Engineer: The target is a Ubiquitin 3 binding protein But2 C-terminal domain-containing protein from Hypocreomycetidae. Its sequence is: MLAQTIFSILAIATTGLSAPVEPRSDDYFGPAEIHTYNINNGAIYDTDEGRVTKAPGNGGNDITTLLTFKYPEAARGKKCQFAFYLAPGENVIGSKKLDLYSSLAPAPGPRAGWGPGNQRNVHLGRMDVKVGGSATWEATYGPYMTQKTDCKKPGTVEGLELVGVYDLDAIYWNPAKSGPRIVIS

The starting design is a 71-residue minibinder: DQAEEIVRAMIRNPELFAKSSPGIRKALEILKRLGIEKGTPEDVRRALADPKFQSLFIQNFIEIKRLAAQQ

Computed backbone of the complex, before any changes:
């Protein structure tokens, strides 16, 4: 047994039962980049802080998080699934839900607006977030990212988007400890 | 609730938040305009029920939390 990352397989000291071959999924990769996106004016900002916010009195200035994933060599020939983790001490307000969308392209970088429209594409699913744990799927609209499906080829760059749900929703995370990831198995 | 504790701090000790972004200063102005000054449980509920205060609090939450933690 060896811990390699913060998510190690811990099957060794307590095995004595007919443990399944399926290990706990300890391999994952985070986004290469995240950006905040203001849906009202189309602005994209660099950020050190994860957040998704909606509020009834915000003048339509909802904030989403644009995710840029780059598939590592470790993903070659593996299955991939999207996950969202919040460490203890992260803050959530309101619905505590996140919608996951695909994007037509990764965010091009910070700027005053994002092209001639939203790069948001397919609604992949809705998650209930949990402080101190991994989000669970409330609804899914196909298997991509919501179930274990083939990883894209190493070096592929893919855009996804996290969007708040209902009228009041605020989810904040430290990207060094928490947030979106793709789990490899 | 941590969010309620932070709102209470804004109500009771607005000076701790005075050197802040414009959004936080506007949130403090809303509390003053609404006559919210004692930080009772009703005051906290009234502040969080105001849509404009609520949205500014949420928008600036990271800075507000940081300022509240400095004391």
């Amino acid at each position: 047994m060896l811990a390699q990352t913060i998510f190690s397989i811990l099957a060794i000291a307590t095995t004595g039962l007919s443990a399944p071959v399926e290990p706990r999924s300890d391999d994952y990769f985070g986004p290469a980049e995240i950006h905040t996106y203001n849906i009202n004016n189309g602005a994209i900002y660099d950020t050190d802080e994860g957040r998704v916010t909606k509020a009834p009195g915000n003048g339509g200035n909802d904030i989403t998080t644009l995710l840029t994933f780059k598939y590592p060599e470790a993903a070659r020939g593996k299955k991939c699934q999207f996950a969202f983790y919040l460490a203890p001490g992260e803050n959530v307000i309101g619905s505590k839900k996140l919608d996951l969308y695909s994007s037509l392209a990764p965010a091009p970088g910070p700027r005053a607006g994002w092209g001639p429209g939203n790069q948001r594409n397919v609604h992949l699913g809705r998650m209930d977030v949990k402080v101190g744990g991994s989000a669970t799927w409330e609804a899914t609209y196909g298997p991509y990212m919501t179930q274990k499906t083939d990883c894209k080829k190493p070096g592929t760059v893919e855009g996804l988007e996290l969007v708040g749900v209902y009228d009041l929703d605020a989810i904040y995370w430290n990207p060094a400890k928490s947030g979106p990831r793709i789990v490899i198995s | 609730d941590q969010a309620e504790e932070i709102v209470r701090a804004m109500i009771r000790n607005p000076e701790l938040f005075a050197k802040s972004s414009p959004g936080i200063r506007k949130a403090l102005e809303i509390l003053k305009r609404l006559g919210i000054e004692k930080g009772t449980p009703e005051d906290v509920r009234r502040a969080l029920a105001d849509p404009k205060f609520q949205s500014l609090f949420i928008q600036n939450f990271i800075e507000i939390k940081r300022l509240a933690a400095q004391q």

Where does it sit?

Analyst: The structures are predictions, and every verdict on binding is computed from them, not measured. The binder's fifth helix lies across target strands bearing R51, T53, N91, I93, A170 and Y172, bordered by loop residues including E49, A55 through N58, and L168.

Engineer: What happens with K65→E on that helix?

Analyst: The lysine hydrogen-bonds to target N91. Replacing it is predicted to diminish binding sharply, and no reliable pose emerges. Glutamate cannot donate a hydrogen bond as lysine does, which may be the trouble.

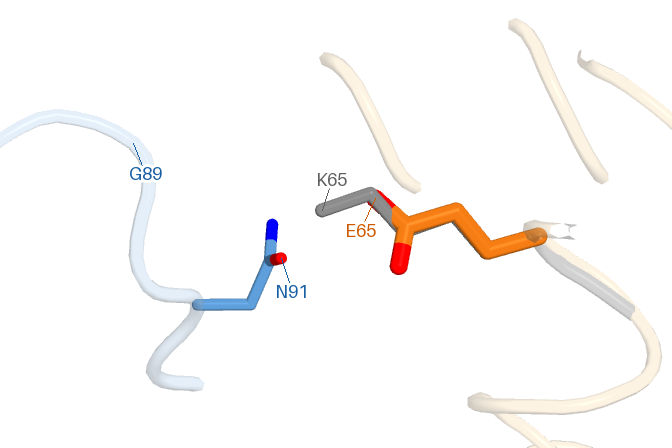
K65→E laid onto the earlier pose near target G89 and N91, with the old side chain gray, the new one orange and target residues blue. Here and below, any dashes link polar atoms that lie close in one sampled model; some don't hold up in repeat predictions, and the text doesn't count them.

Engineer: And P51→Y, earlier in the same helix?

Analyst: The proline only grazes target G57. This substitution is predicted to be very harmful, leaving the binder's placement uncertain. Perhaps a bulky ring fits poorly beside that loop, but so slight a contact explains little.

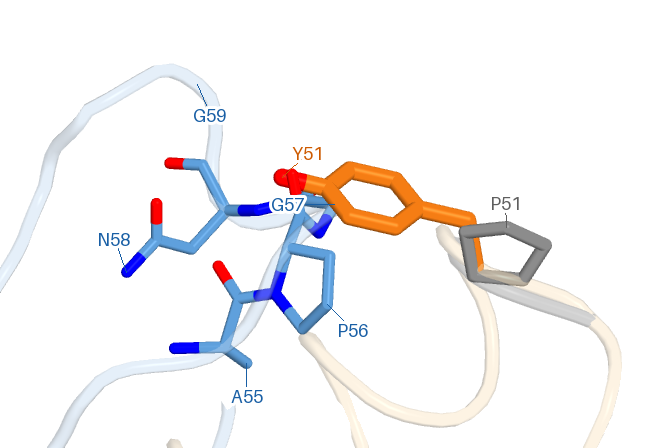
P51→Y laid onto the earlier pose, beside target residues A55 through G59.

Engineer: What about F61→M?

Analyst: The phenylalanine rests against target N91 and Y172. Methionine is predicted to diminish binding greatly. There is no dependable pose to inspect, though a flexible chain plausibly makes a poor substitute for a flat ring here.

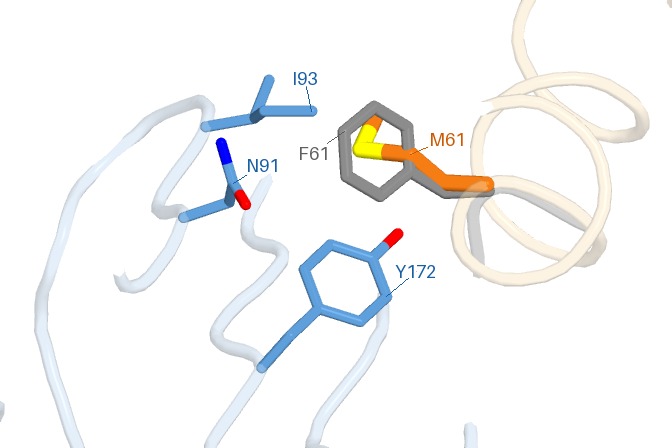
F61→M laid onto the earlier pose, with target N91, I93 and Y172.

Engineer: How does Q54→E + Q59→W + I62→K fare?

Analyst: Binder Q54 leans on target L168, Q59 brushes target R51, and I62 covers target E49 and Y172. Together the substitutions are predicted to be very harmful, with no convincing complex. Putting charges at two packing positions may be costly, but the blame cannot be divided.

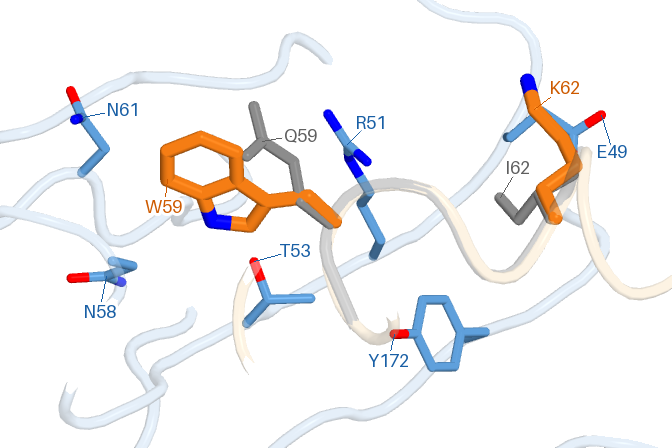
Q59→W and I62→K laid onto the earlier pose, with target residues including E49, R51 and Y172.

Engineer: What does K65→R do?

Analyst: It replaces the lysine that bonds to target N91, and it is predicted to boost binding, so it enters the running best. Arginine keeps that hydrogen bond. Its long reach and additional donor groups may allow better geometry.

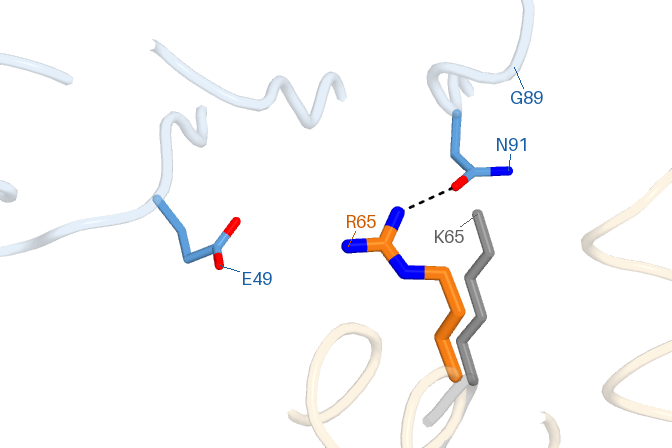
K65→R with target E49, G89 and N91.

Engineer: And I58→V on that background?

Analyst: The isoleucine nestles against target T53 and A170, and its backbone hydrogen-bonds to target Y172. Though only a carbon shorter, valine is predicted to be severely harmful. The binder loses its well-defined placement, suggesting that this spot needs to be filled closely.

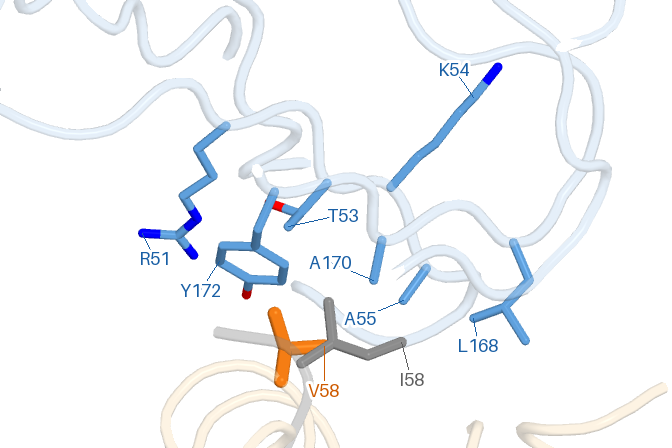
I58→V among target residues including T53, A170 and Y172.

Engineer: What comes of Q54→F?

Analyst: The glutamine lies against target L168. Phenylalanine is predicted to diminish binding steeply, and no trustworthy pose results. A hydrophobic ring can pair well with leucine, but this one may be too large or rigid for the space.

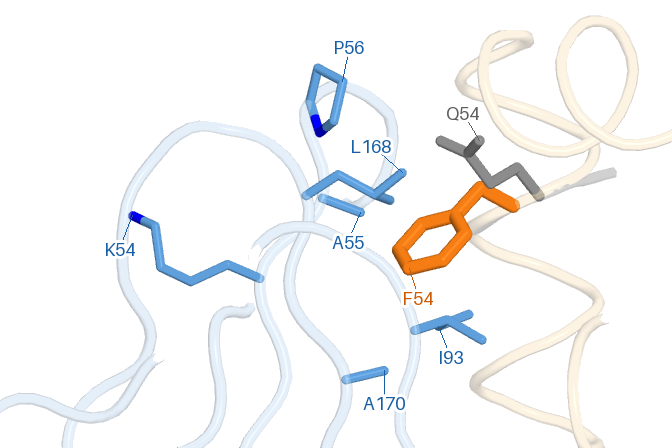
Q54→F with target residues including P56, I93 and L168.

Engineer: How about S55→A?

Analyst: The serine touches target G57 and N58 and hydrogen-bonds to that glycine's backbone. This step is predicted to be helpful and is carried forward. Alanine gives up the bond but still meets both residues. Its preference for helices, or having no hydroxyl to strip of water, may outweigh the loss.

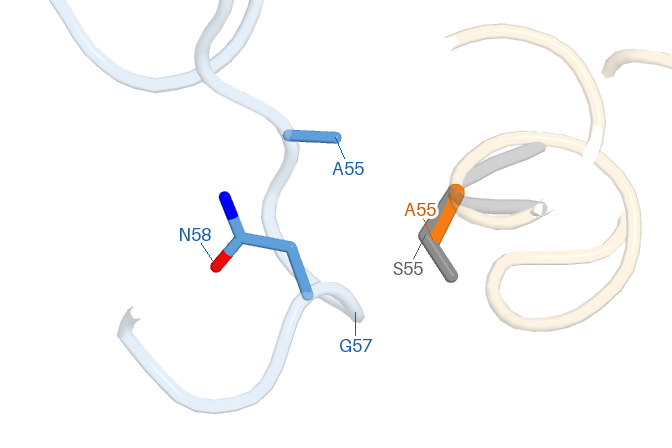
S55→A beside target A55, G57 and N58.

Engineer: What follows from R65→N?

Analyst: The arginine supplies a hydrogen bond to target N91. Exchanging it is predicted to be highly harmful. Asparagine scarcely reaches that partner, so although it can donate hydrogen bonds, it is probably too short.

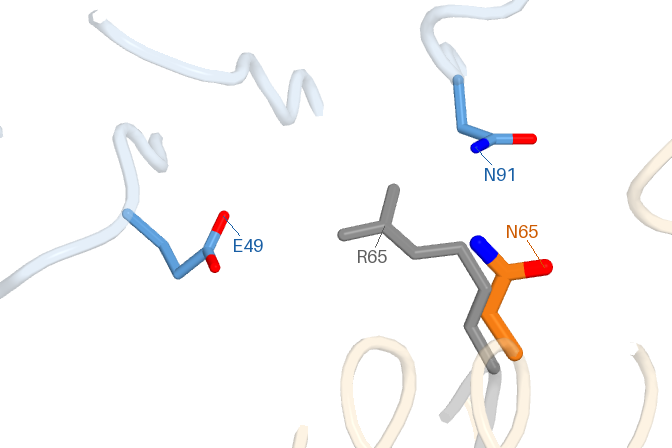
R65→N with target E49 and N91.

Engineer: And I62→F?

Analyst: In the running best, this isoleucine contacts target E49, R51 and Y172. Phenylalanine is predicted to boost binding and is kept. It meets the same residues, and its broad face may better cover the tyrosine and the carbon stems of the charged side chains.

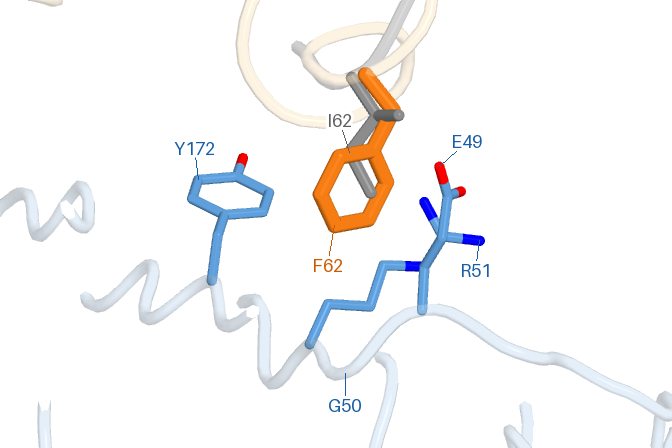
I62→F with target E49, G50, R51 and Y172.

Engineer: What about A3→H + Q54→I + F57→A?

Analyst: Binder A3, on the first helix, and F57 both touch target I93, while binder Q54 meets target L168. The combination is predicted to diminish binding drastically, with no credible pose. Crowding at position 3, a poor fit at 54 or a cavity at 57 could each contribute; none is isolated.

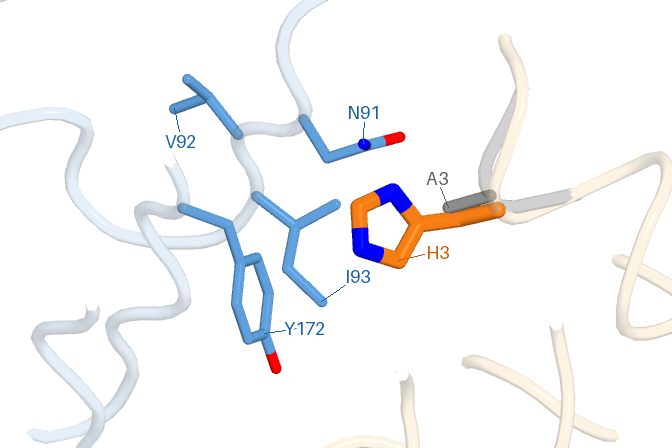
A3→H near target N91, V92, I93 and Y172.

Engineer: What does F62→E give?

Analyst: The ring lies over target E49, R51 and Y172. Glutamate in its place is predicted to be very harmful, and the pose becomes unreliable. Lost hydrophobic surface is a likely cause, possibly compounded by repulsion from target E49.

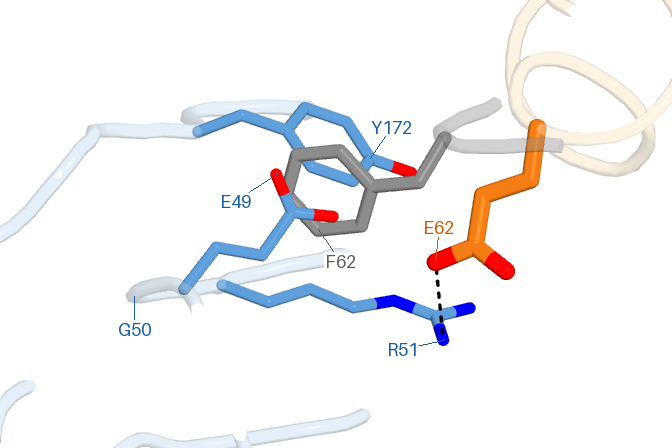
F62→E with target E49, G50, R51 and Y172.

Engineer: And F61→Y?

Analyst: This phenylalanine sits against target N91 and Y172. Adding a hydroxyl is predicted to diminish binding, so phenylalanine stays. Tyrosine retains both contacts, but binder Q2 and R65 lose their hydrogen bonds to target N91. The hydroxyl may disturb that polar arrangement.

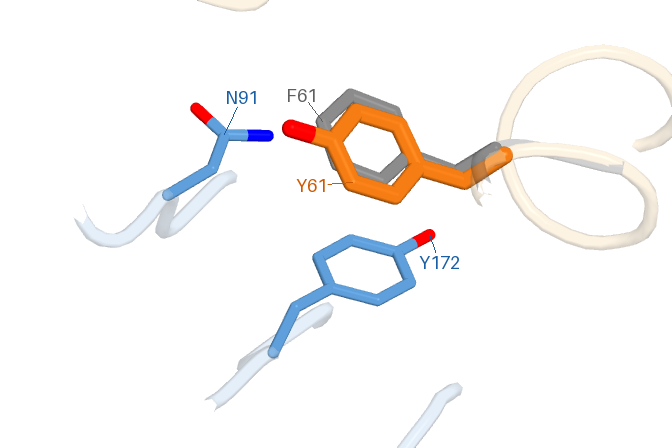
F61→Y against target N91 and Y172.

Engineer: How does F62→Q turn out?

Analyst: Again the starting point is the ring covering target E49, R51 and Y172. Glutamine is predicted to be strongly harmful. On the target, it touches E49 and Y172 and hydrogen-bonds to E49 and the G50 backbone, but no longer packs against R51. The new bonds apparently cannot repay the lost nonpolar coverage, even with a neutral side chain.

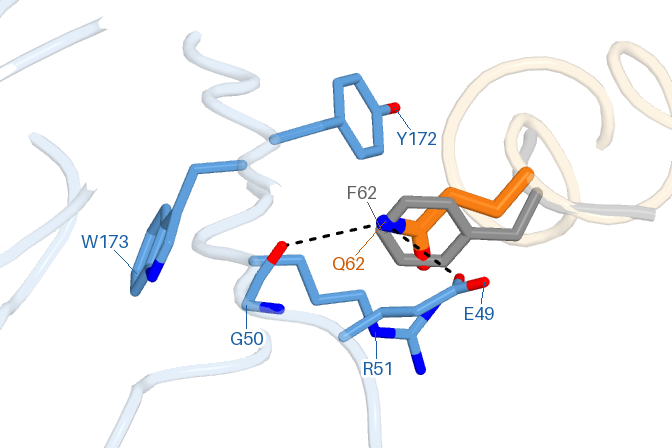
F62→Q with target E49, G50, R51, Y172 and W173.

Engineer: What happens with L16→A + P51→E + Q59→D?

Analyst: Binder L16, on the second helix, has no consistent target contact. P51 skims target G57, and the Q59 backbone hydrogen-bonds to target R51. The set is predicted to be helpful and becomes the running best. Binder A16 still lacks a steady contact, E51 rests on target P56, and D59 keeps the backbone bond. Added negative charge may suit target R51, but no single substitution can take the credit.

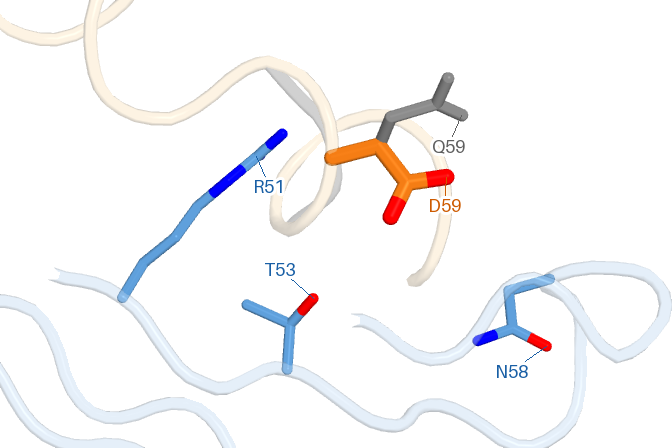
Q59→D with target R51, T53 and N58, the old binder laid onto the new pose.

Engineer: Which design is best overall?

Analyst: The one carrying L16→A + P51→E + S55→A + Q59→D + I62→F + K65→R. Together these are predicted to boost binding greatly over the start, and the modelled interface is confident. Its sequence is: DQAEEIVRAMIRNPEAFAKSSPGIRKALEILKRLGIEKGTPEDVRRALADEKFQALFIDNFFEIRRLAAQQ

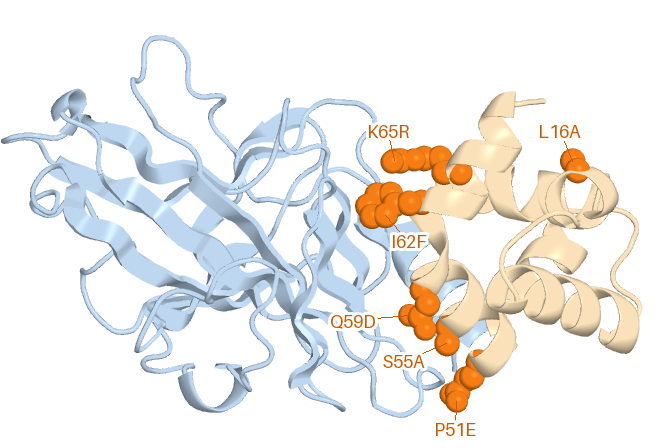
The whole final complex, with the target pale blue, the binder pale orange and side chains that differ from the start as orange spheres.

Engineer: So what does this target want from a binder?

Analyst: The predictions favor a helix with a closely fitted hydrophobic face: isoleucine at 58 against target T53 and A170, and phenylalanines at 61 and 62 against target Y172. Binder A3 and F57 cover target I93, though their separate importance is unknown. Position 65 does best with a long hydrogen-bond donor, arginine, which joins binder Q2 at target N91.

Near the target's loops, they favor glutamine at 54 beside L168 and alanine at 55 beside G57 and N58. Acidic residues at binder 51 and 59 are supported only as a set with alanine at 16.

On the binder, they argue against polar residues at 62, shortening 58, methionine or tyrosine at 61, a short or acidic side chain at 65, and bulky aromatic rings at 51 or 54.